# How a nanobody meets a KTSC domain

The starting design is a 122-residue nanobody that sits against the strands and neighboring loops of its target, a KTSC domain-containing protein from Microbacterium. All three of its binding loops, CDR1, CDR2 and CDR3, take part. The structures and binding effects described here come from computation, not measurement.

Target sequence: MKRVTVESSVIAEVGYDPDLSAMDVLFTTGELYRYYAVPPSVHRGLIGADSPGAFFSQRVRDVYPVEHVGLG

Starting nanobody: QVQLAESGGGLVQAGGSLRLSCAASGRTSSIYWMGWFRQAPGKERDFVAGILVSSGNTYYADSVKGRFTITRDNYKNTLYLQMDSLKPEDTAVYYCKGLYRLPGTSLSEAVWGQGTLVTVSS

The predicted pose of the binder on its target:
Amino acid sequence: MKRVTVESSVIAEVGYDPDLSAMDVLFTTGELYRYYAVPPSVHRGLIGADSPGAFFSQRVRDVYPVEHVGLG
Amino acid sequence: QVQLAESGGGLVQAGGSLRLSCAASGRTSSIYWMGWFRQAPGKERDFVAGILVSSGNTYYADSVKGRFTITRDNYKNTLYLQMDSLKPEDTAVYYCKGLYRLPGTSLSEAVWGQGTLVTVSS
């Protein structure tokens, strides 16, 4: 999964696997979530947004199936 | 895998300072995020500060901005939290957390330290 640092106070890093249609979101608080069935256009939209945190809240959160990764 | 060990906690008067350390051992080159959390009695574990290893970008909870500074020594694989202008409400057990990539996969795991107690008296 290719990961990209994001300029945001909320999101630290985003990864996307187009074969799995899976998008990982690492929050600045160290919480890692994996979103499934994410279209490539939504991934590109998040990466290119003026406010990635706002885009995430409006277009990703509560839209796609999700799991909390790294619960130790 | 990865193990974390915190140290540096103790009793300090309000307005004082402490420096916490978190030594990482094991497969430390796979760590990509580290941070500090704290848990006061009867409360949930709250985020304090974090660092993204690749960029060095740092993040802070609003309650500690300007008073706490997170740093990481990449050579020693040790995370630090400098705590200045301490207040009684900073009293908590402080935990180190690390995220690391599992070898040969795209999967990640979290690891936590055992915690170190910080008590700030008025």

Numbering runs sequentially along each chain, without an antibody scheme. In CDR1, Tyr32 rests on target Leu26, while Trp33 covers target Leu26, Thr29 and Gly30 and hydrogen-bonds to the backbone of target Thr28. Framework residue Phe47 also meets target Thr29. CDR2 brings Leu52 and Tyr59 against target Ala12, and CDR3 reaches target Arg3, Gly30, Arg34 and Gly70.

Each trial makes one or more substitutions in the baseline, the best nanobody so far.

## CDR2 at target Ala12, and the middle of CDR3

Trial 1 changes Leu52, which lies against target Thr5 and Ala12, to Phe. This is predicted to diminish binding sharply. The variant has no reliable pose, perhaps because a rigid aromatic ring fits poorly in the space leucine occupies.

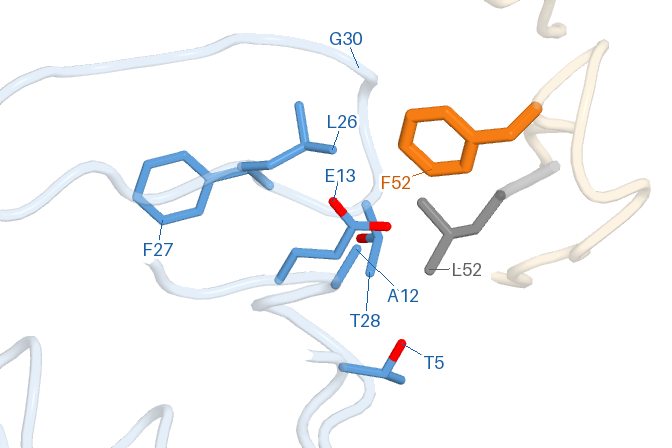
Leu52 to Phe, with the old side chain in gray, the new one in orange, and target residues including Thr5, Ala12 and Glu13 in blue. Each close-up shows one of several predicted models, with close polar atoms joined by dashes; the text follows the consensus of the predictions, so the two can differ.

Trial 2 takes Thr105 to Ser, at a CDR3 position with no consistent target contact. The result is inferior by the score, and its placement is uncertain. Only a methyl group is removed, and the contacts do not explain the loss.

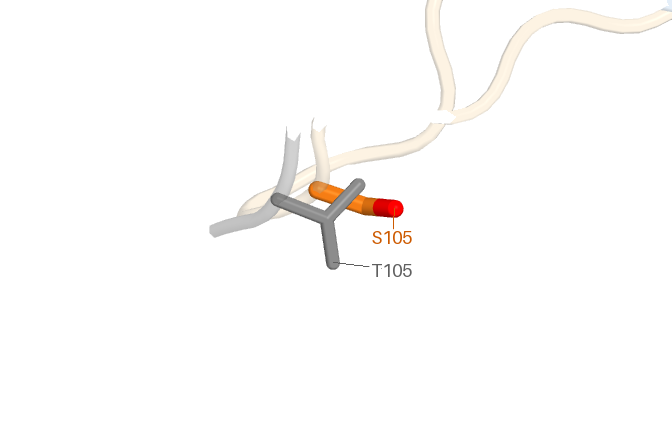
Thr105 to Ser, with no target residue near enough to draw.

Trial 3 combines Leu52 to Phe, Ser106 to Gly and Glu109 to Asp. Leu52 meets target Thr5 and Ala12, Ser106 has a backbone hydrogen bond with target Arg34, and Glu109 grazes target Gly70. The set is expected to hurt badly, and no dependable pose emerges. Phe52 was damaging alone, so this says little about its companions.

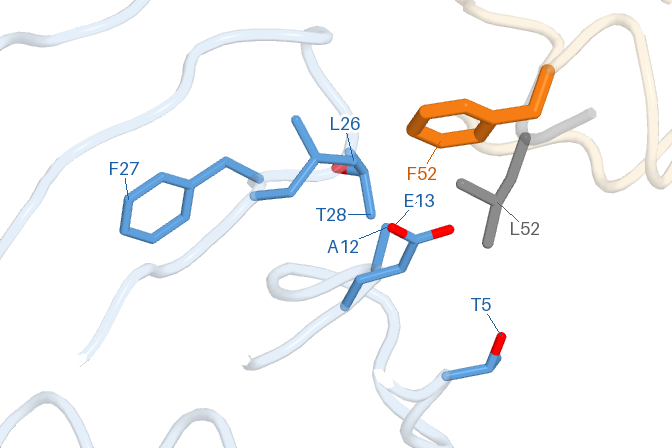
Leu52 to Phe near target Thr5, Ala12, Glu13 and Leu26.

## CDR1, CDR3 and the surface around target Leu26

Trial 4 makes Tyr32 to Trp, Tyr59 to Asn and Ser106 to Arg. On the target, Tyr32 touches Leu26, Tyr59 touches Ala12 and Thr28, and Ser106 bonds to Arg34. The variant is far inferior by the score and cannot be placed with confidence. Two side chains grow and another loses its ring, so crowding or lost packing could be responsible.

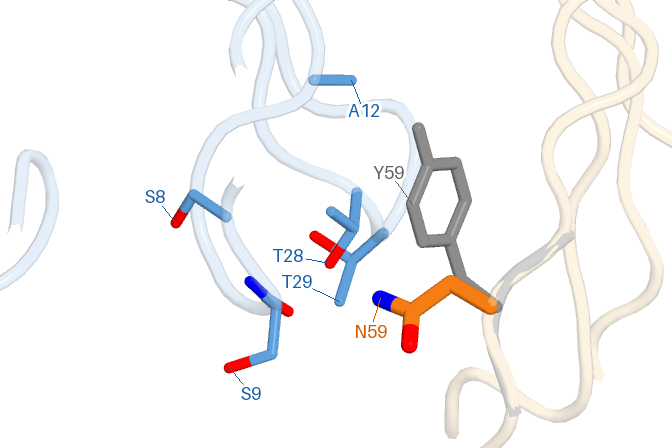
Tyr59 to Asn near target Ala12, Thr28 and Thr29, with the variant overlaid on the earlier pose.

Trial 5 changes Tyr32 to Ile, replacing the ring that rests on target Leu26. The substitution is predicted to boost binding and joins the baseline. Ile32 only brushes Leu26, but binder Leu99 moves its packing from target Gly30 to target Leu26 and Leu32. The smaller side chain may give this neighbor better access to a hydrophobic patch.

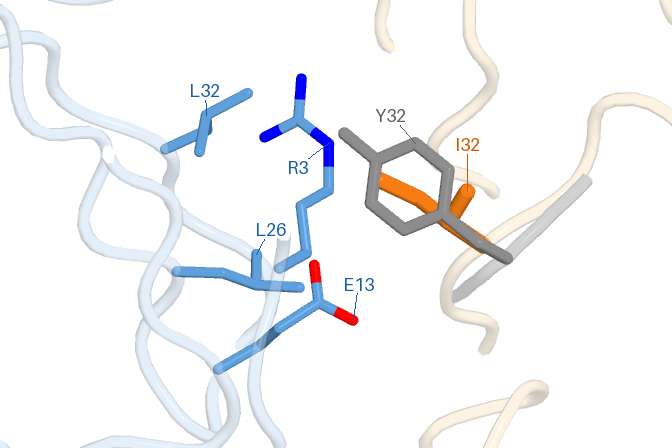
Tyr32 to Ile among target Arg3, Glu13, Leu26 and Leu32.

Trial 6 brings together Ser29 to Asp, Leu99 to Val and Ser106 to Gly. Ser29 has no regular partner, Leu99 sits on target Leu26 and Leu32, and Ser106 hydrogen-bonds to target Arg34. The combination is superior by the score, and all three substitutions carry forward.

The pose shifts. Val99 and Ile32 both press on target Leu26, Asp29 still lacks a partner, and Gly106 skims target Lys2, Arg3, Gly15, Tyr16 and Asp24. Binder Gly104 gains a backbone hydrogen bond to target Lys2 and binder Thr105 bonds to target Asp17, while Tyr59 leaves target Ala12. Glycine's flexibility may help CDR3 settle, though no single substitution can take the credit.

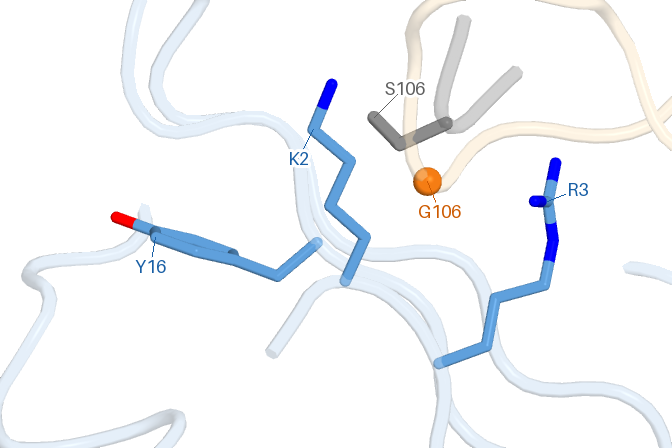
Ser106 to Gly beside target Lys2, Arg3 and Tyr16, with the old binder overlaid on the new pose.

Trial 7 changes Leu52, now resting on target Ala12 alone, to Ile. This is expected to hurt greatly, and the nanobody has no convincing placement. Isoleucine matches leucine in size but branches closer to the backbone, which suggests that shape matters here as well as hydrophobicity.

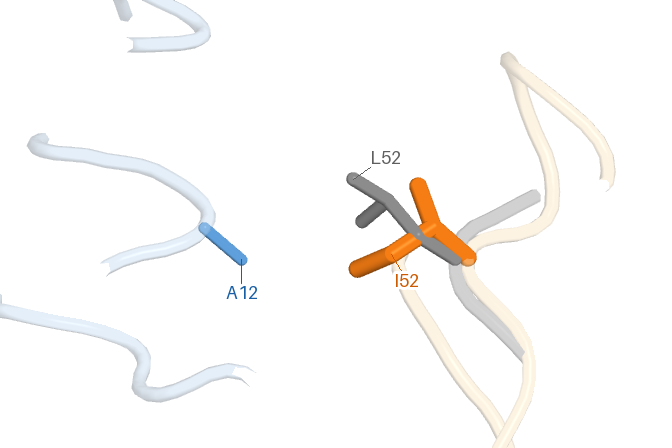
Leu52 to Ile beside target Ala12, with the variant overlaid on the earlier pose.

## CDR3 around target Asp24 and Arg34

Trial 8 makes Gly104 to Ser, Leu107 to Val and Ala110 to Val. Gly104 has its backbone bond to target Lys2, and Ala110 grazes target Val69 and Gly70. Leu107 lies against target Asp17, Ala22, Asp24 and Arg34, with a backbone bond to target Arg3. Together, the substitutions are predicted to diminish binding.

Val110 fits against target Leu32, Val69 and Gly70, but Ser104 loses contact and Val107 only just reaches target Arg3 and Arg34. Binder Thr105 trades target Asp17 for a backbone bond with target Met1, and binder Ser108 loses its bond to target Asp24. Shortening residue 107 may loosen this stretch, although the trial does not isolate it.

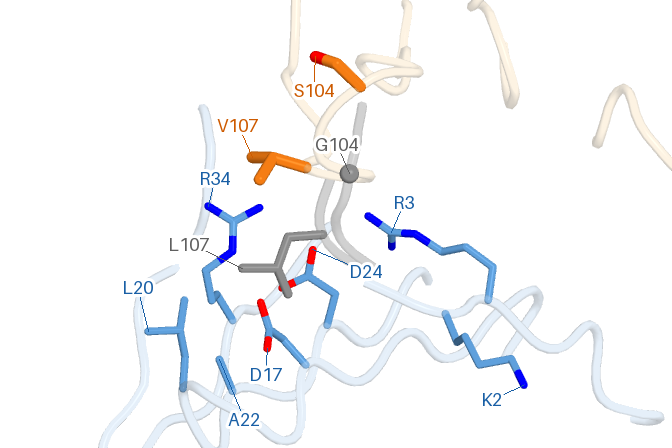
Leu107 to Val and Gly104 to Ser near target Lys2, Arg3, Asp17, Asp24 and Arg34.

Trial 9 combines Leu102 to Gly, Gly106 to Leu and Leu107 to Ile. Leu102 has a backbone bond to target Arg3, Gly106 skims the surface around it, and Leu107 fills the site by target Ala22. By the score, the variant is far inferior, and its pose is unresolved. A looser backbone at 102, bulk at 106 or altered branching at 107 could each contribute.

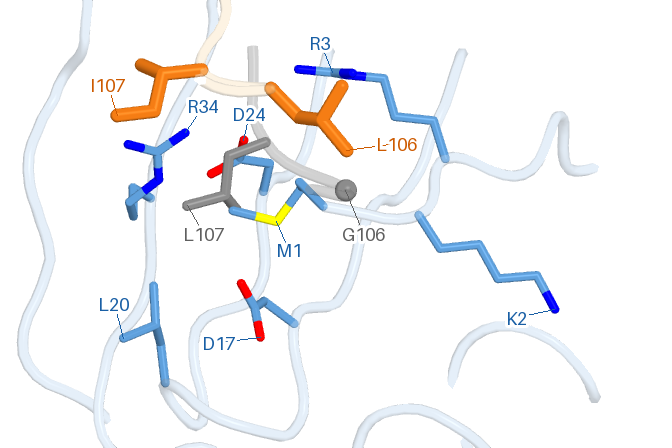
Leu107 to Ile and Gly106 to Leu near target Arg3, Asp17, Asp24 and Arg34.

Trial 10 takes Ser108, which makes backbone hydrogen bonds with target Asp24 and Arg34, to Leu. The substitution is expected to hurt. The nanobody adopts a different pose, with Leu108 against target Leu20. That hydrophobic contact apparently does not make up for the arrangement it replaces.

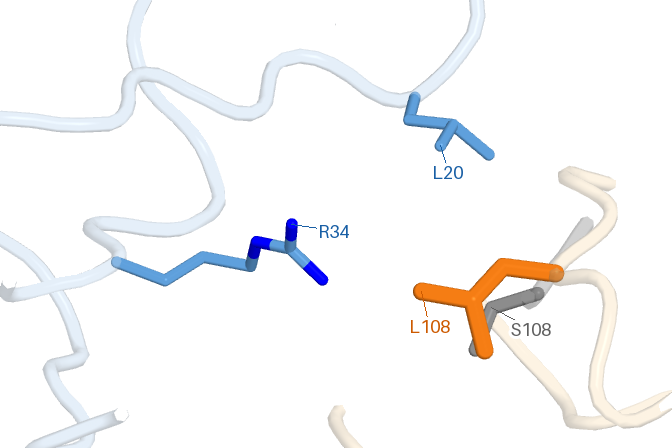
Ser108 to Leu near target Leu20 and Arg34, with the old binder overlaid on the new pose.

Trial 11 repeats Ser108 to Leu alongside Lys97 to Ser and Gly106 to Tyr. Besides Ser108's bonds, the old contacts include Lys97's hydrogen bond to the backbone of target Gly30 and Gly106's light touches around target Arg3. Predicted binding is about unchanged, and the baseline stays.

The pose again differs, with Leu108 on target Leu20 and neither Ser97 nor Tyr106 in lasting contact. These contacts do not explain why the trio holds level when Leu108 alone does not.

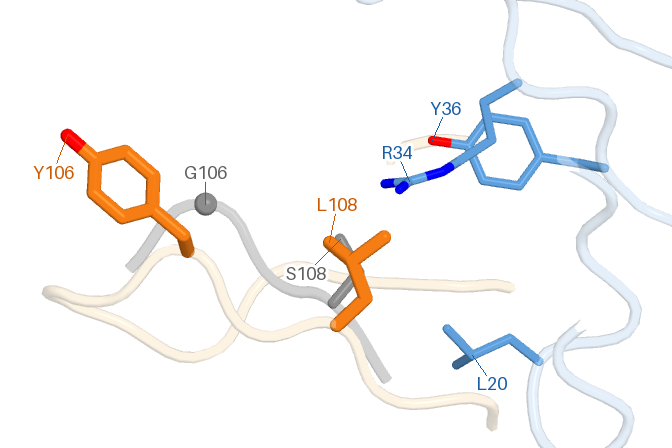
Ser108 to Leu and Gly106 to Tyr near target Leu20, Arg34 and Tyr36, with the old binder overlaid on the new pose.

Trial 12 changes Leu107 to Ser at the site formed by target Asp17, Ala22, Asp24 and Arg34. This is predicted to diminish binding severely. Ser107 only brushes Arg34, and the pose shifts. Binder Ile32 and Val99 leave target Leu26 and Gly104 loses target Lys2, though Tyr59 gains packing against target Ala12, as does Ala110 against target Gly70. Leucine probably anchors the pose by covering the alanine and the carbon portions of the charged side chains around it.

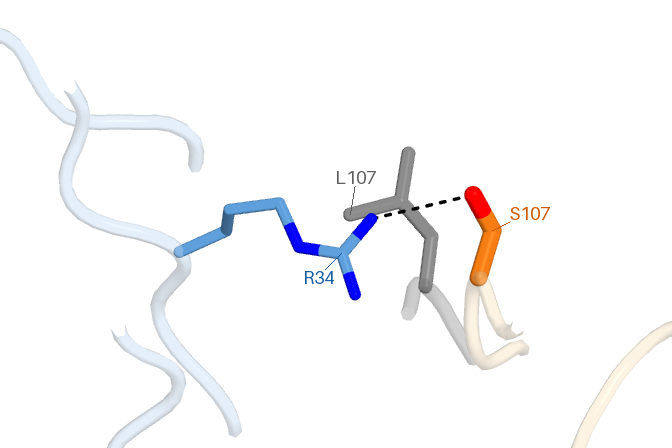
Leu107 to Ser beside target Arg34, with the old binder overlaid on the new pose.

Trial 13 turns Leu102, with its backbone bond to target Arg3, to Met. The two designs are about level by the score, so leucine stays. Met102 lightly touches target Arg34, and the backbone bonds to target Arg3 and Lys2 both disappear, suggesting that neither is essential.

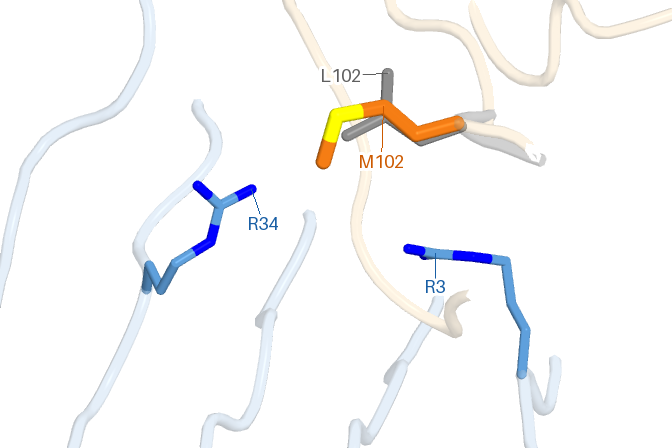
Leu102 to Met near target Arg3 and Arg34.

Trial 14 makes Leu52 to Asp, Arg101 to Pro and Leu107 to Glu. Leu52 meets target Ala12, Arg101 lies against target Arg3 despite their like charges, and Leu107 sits by target Asp17 and Asp24. The set is expected to hurt heavily, and no trustworthy pose results. Any relief from removing the positive charge is probably outweighed by charging two hydrophobic contacts, one beside acidic residues. Proline may also distort the loop.

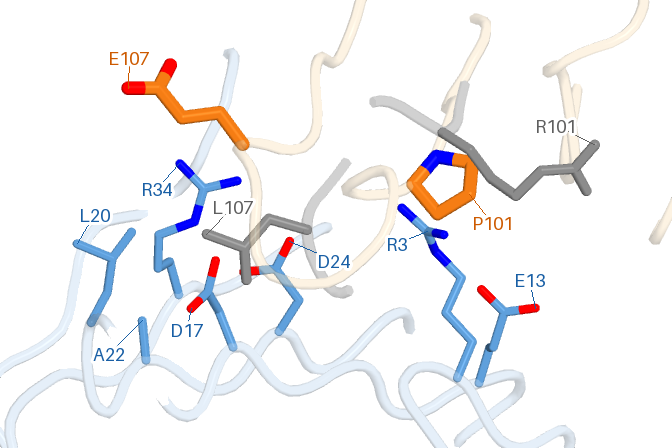
Leu107 to Glu and Arg101 to Pro near target Arg3, Asp17, Asp24 and Arg34, with the variant overlaid on the earlier pose.

## CDR3 beside target Leu32 and Val69

Trial 15 changes Glu109, in faint contact with target Leu32 and Val69, to Tyr. The variant proves far inferior by the score, with no well-defined placement. The ring may be too bulky, but such faint contacts offer no firm explanation.

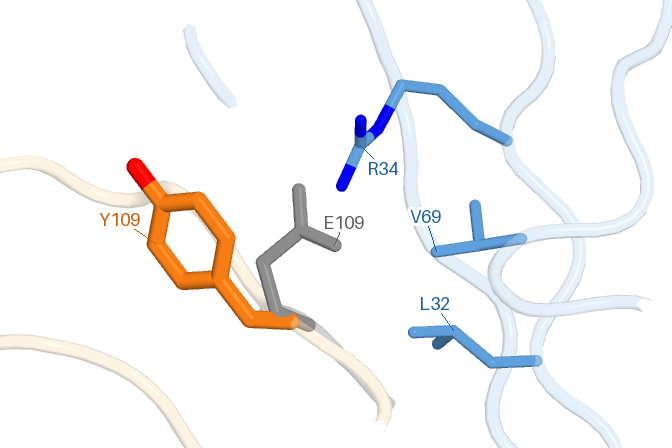
Glu109 to Tyr near target Leu32, Arg34 and Val69, with the variant overlaid on the earlier pose.

Trial 16 makes Ala110 to Val alone, where alanine just reaches target Val69 and Gly70. This is expected to help, and it enters the baseline. Val110 nestles against target Leu32, Val69 and Gly70, and binder Ser54 gains a hydrogen bond to target Glu13. The two added methyl groups likely fill spare hydrophobic space. The loss in trial 8 therefore points to the substitutions at 104 and 107.

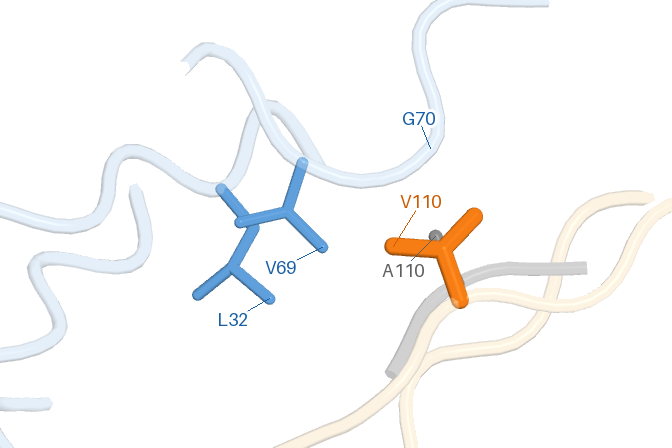
Ala110 to Val beside target Leu32, Val69 and Gly70.

## CDR2 and its surroundings

Trial 17 takes Ser55, which has no persistent target contact, to Asn. It is expected to make little difference, and the baseline keeps serine. Asn55 finds no steady partner either, as might be expected for a polar swap outside the main contacts.

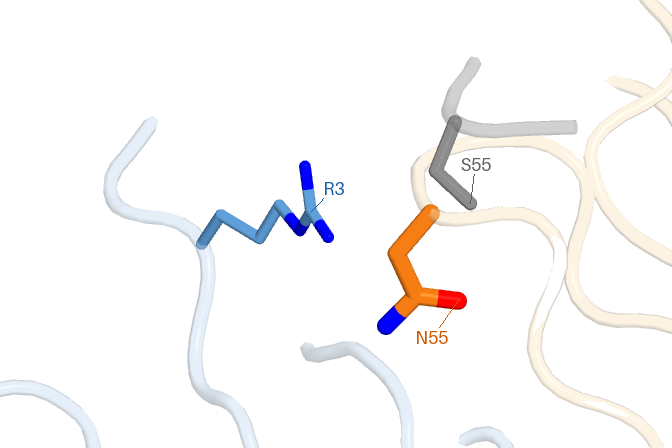
Ser55 to Asn, shown with target Arg3.

Trial 18 combines Leu52 to Phe, Lys97 to Pro and Leu107 to Ile. Leu52 touches target Ala12 and Glu13, Lys97 bonds to target Gly30, and Leu107 occupies the site by target Ala22. The combination is predicted to diminish binding. In a different pose, Phe52 lies against target Asp62, Val63, Tyr64 and Pro65, Pro97 has no stable contact, and Ile107 grazes target Tyr36 and Glu67. Disturbing three contact points at once probably leaves too little to hold the earlier arrangement.

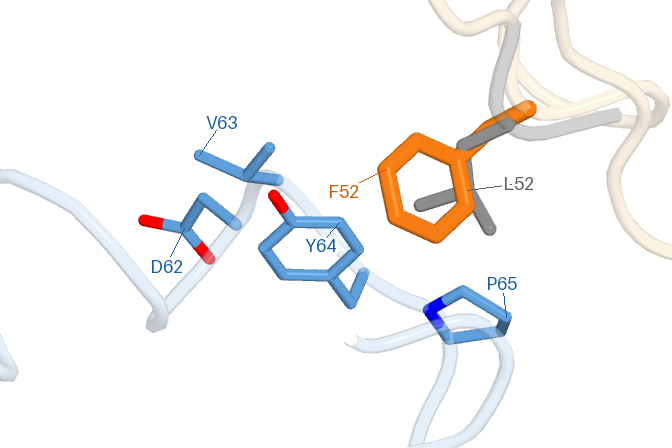
Leu52 to Phe near target Asp62, Val63, Tyr64 and Pro65, with the old binder overlaid on the new pose.

## What this target wants from a binder

The best design comes from trial 16 and carries Ser29 to Asp, Tyr32 to Ile, Leu99 to Val, Ser106 to Gly and Ala110 to Val. It is far superior to the start by the score, and its interface is predicted with confidence.

Final nanobody: QVQLAESGGGLVQAGGSLRLSCAASGRTDSIIWMGWFRQAPGKERDFVAGILVSSGNTYYADSVKGRFTITRDNYKNTLYLQMDSLKPEDTAVYYCKGVYRLPGTGLSEVVWGQGTLVTVSS

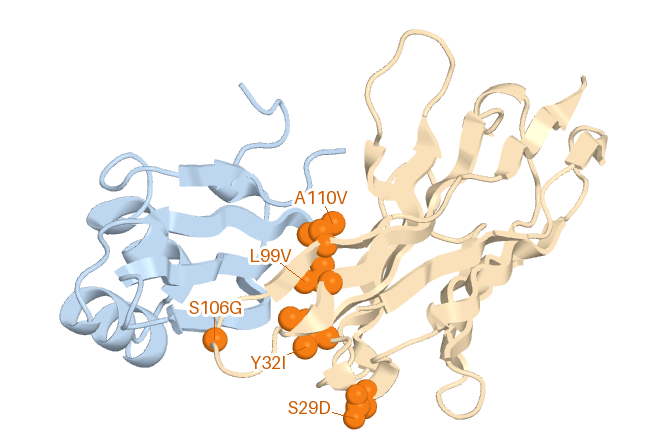
The whole final complex, with the target in pale blue, the binder in pale orange and side chains that differ from the start as orange spheres.

The predictions favor aliphatic side chains of the right shape: leucine at binder position 52 against target Ala12 and Glu13, and leucine at 107 against target Asp17, Ala22, Asp24 and Arg34. Isoleucine at 32, by target Leu26, and valine at 110, by target Leu32, Val69 and Gly70, are each favored as single substitutions. Binder Asp29, Val99 and Gly106 are supported only as a group.

Modelled hydrogen bonds surround this packing. Binder Ser54 pairs with target Glu13, Thr105 with target Asp17, and Ser108 with target Asp24 and Arg34. Binder Trp33, Lys97, Trp112 and Arg45 bond to the target backbone at Thr28, Gly30, Gly70 and Gly72, respectively. The rings of binder Trp33, Phe47 and Tyr59 cover the target's Thr28 to Gly30 turn. Most of these positions are never tested individually.

The predictions argue against replacing Leu52 or Leu107, since every variant that does so falls behind, even with isoleucine. They also disfavor serine at 105, tyrosine at 109 and leucine alone at 108. They favor keeping the two leucines and their surrounding hydrogen bonds while adjusting side-chain size against the target's small hydrophobic patches.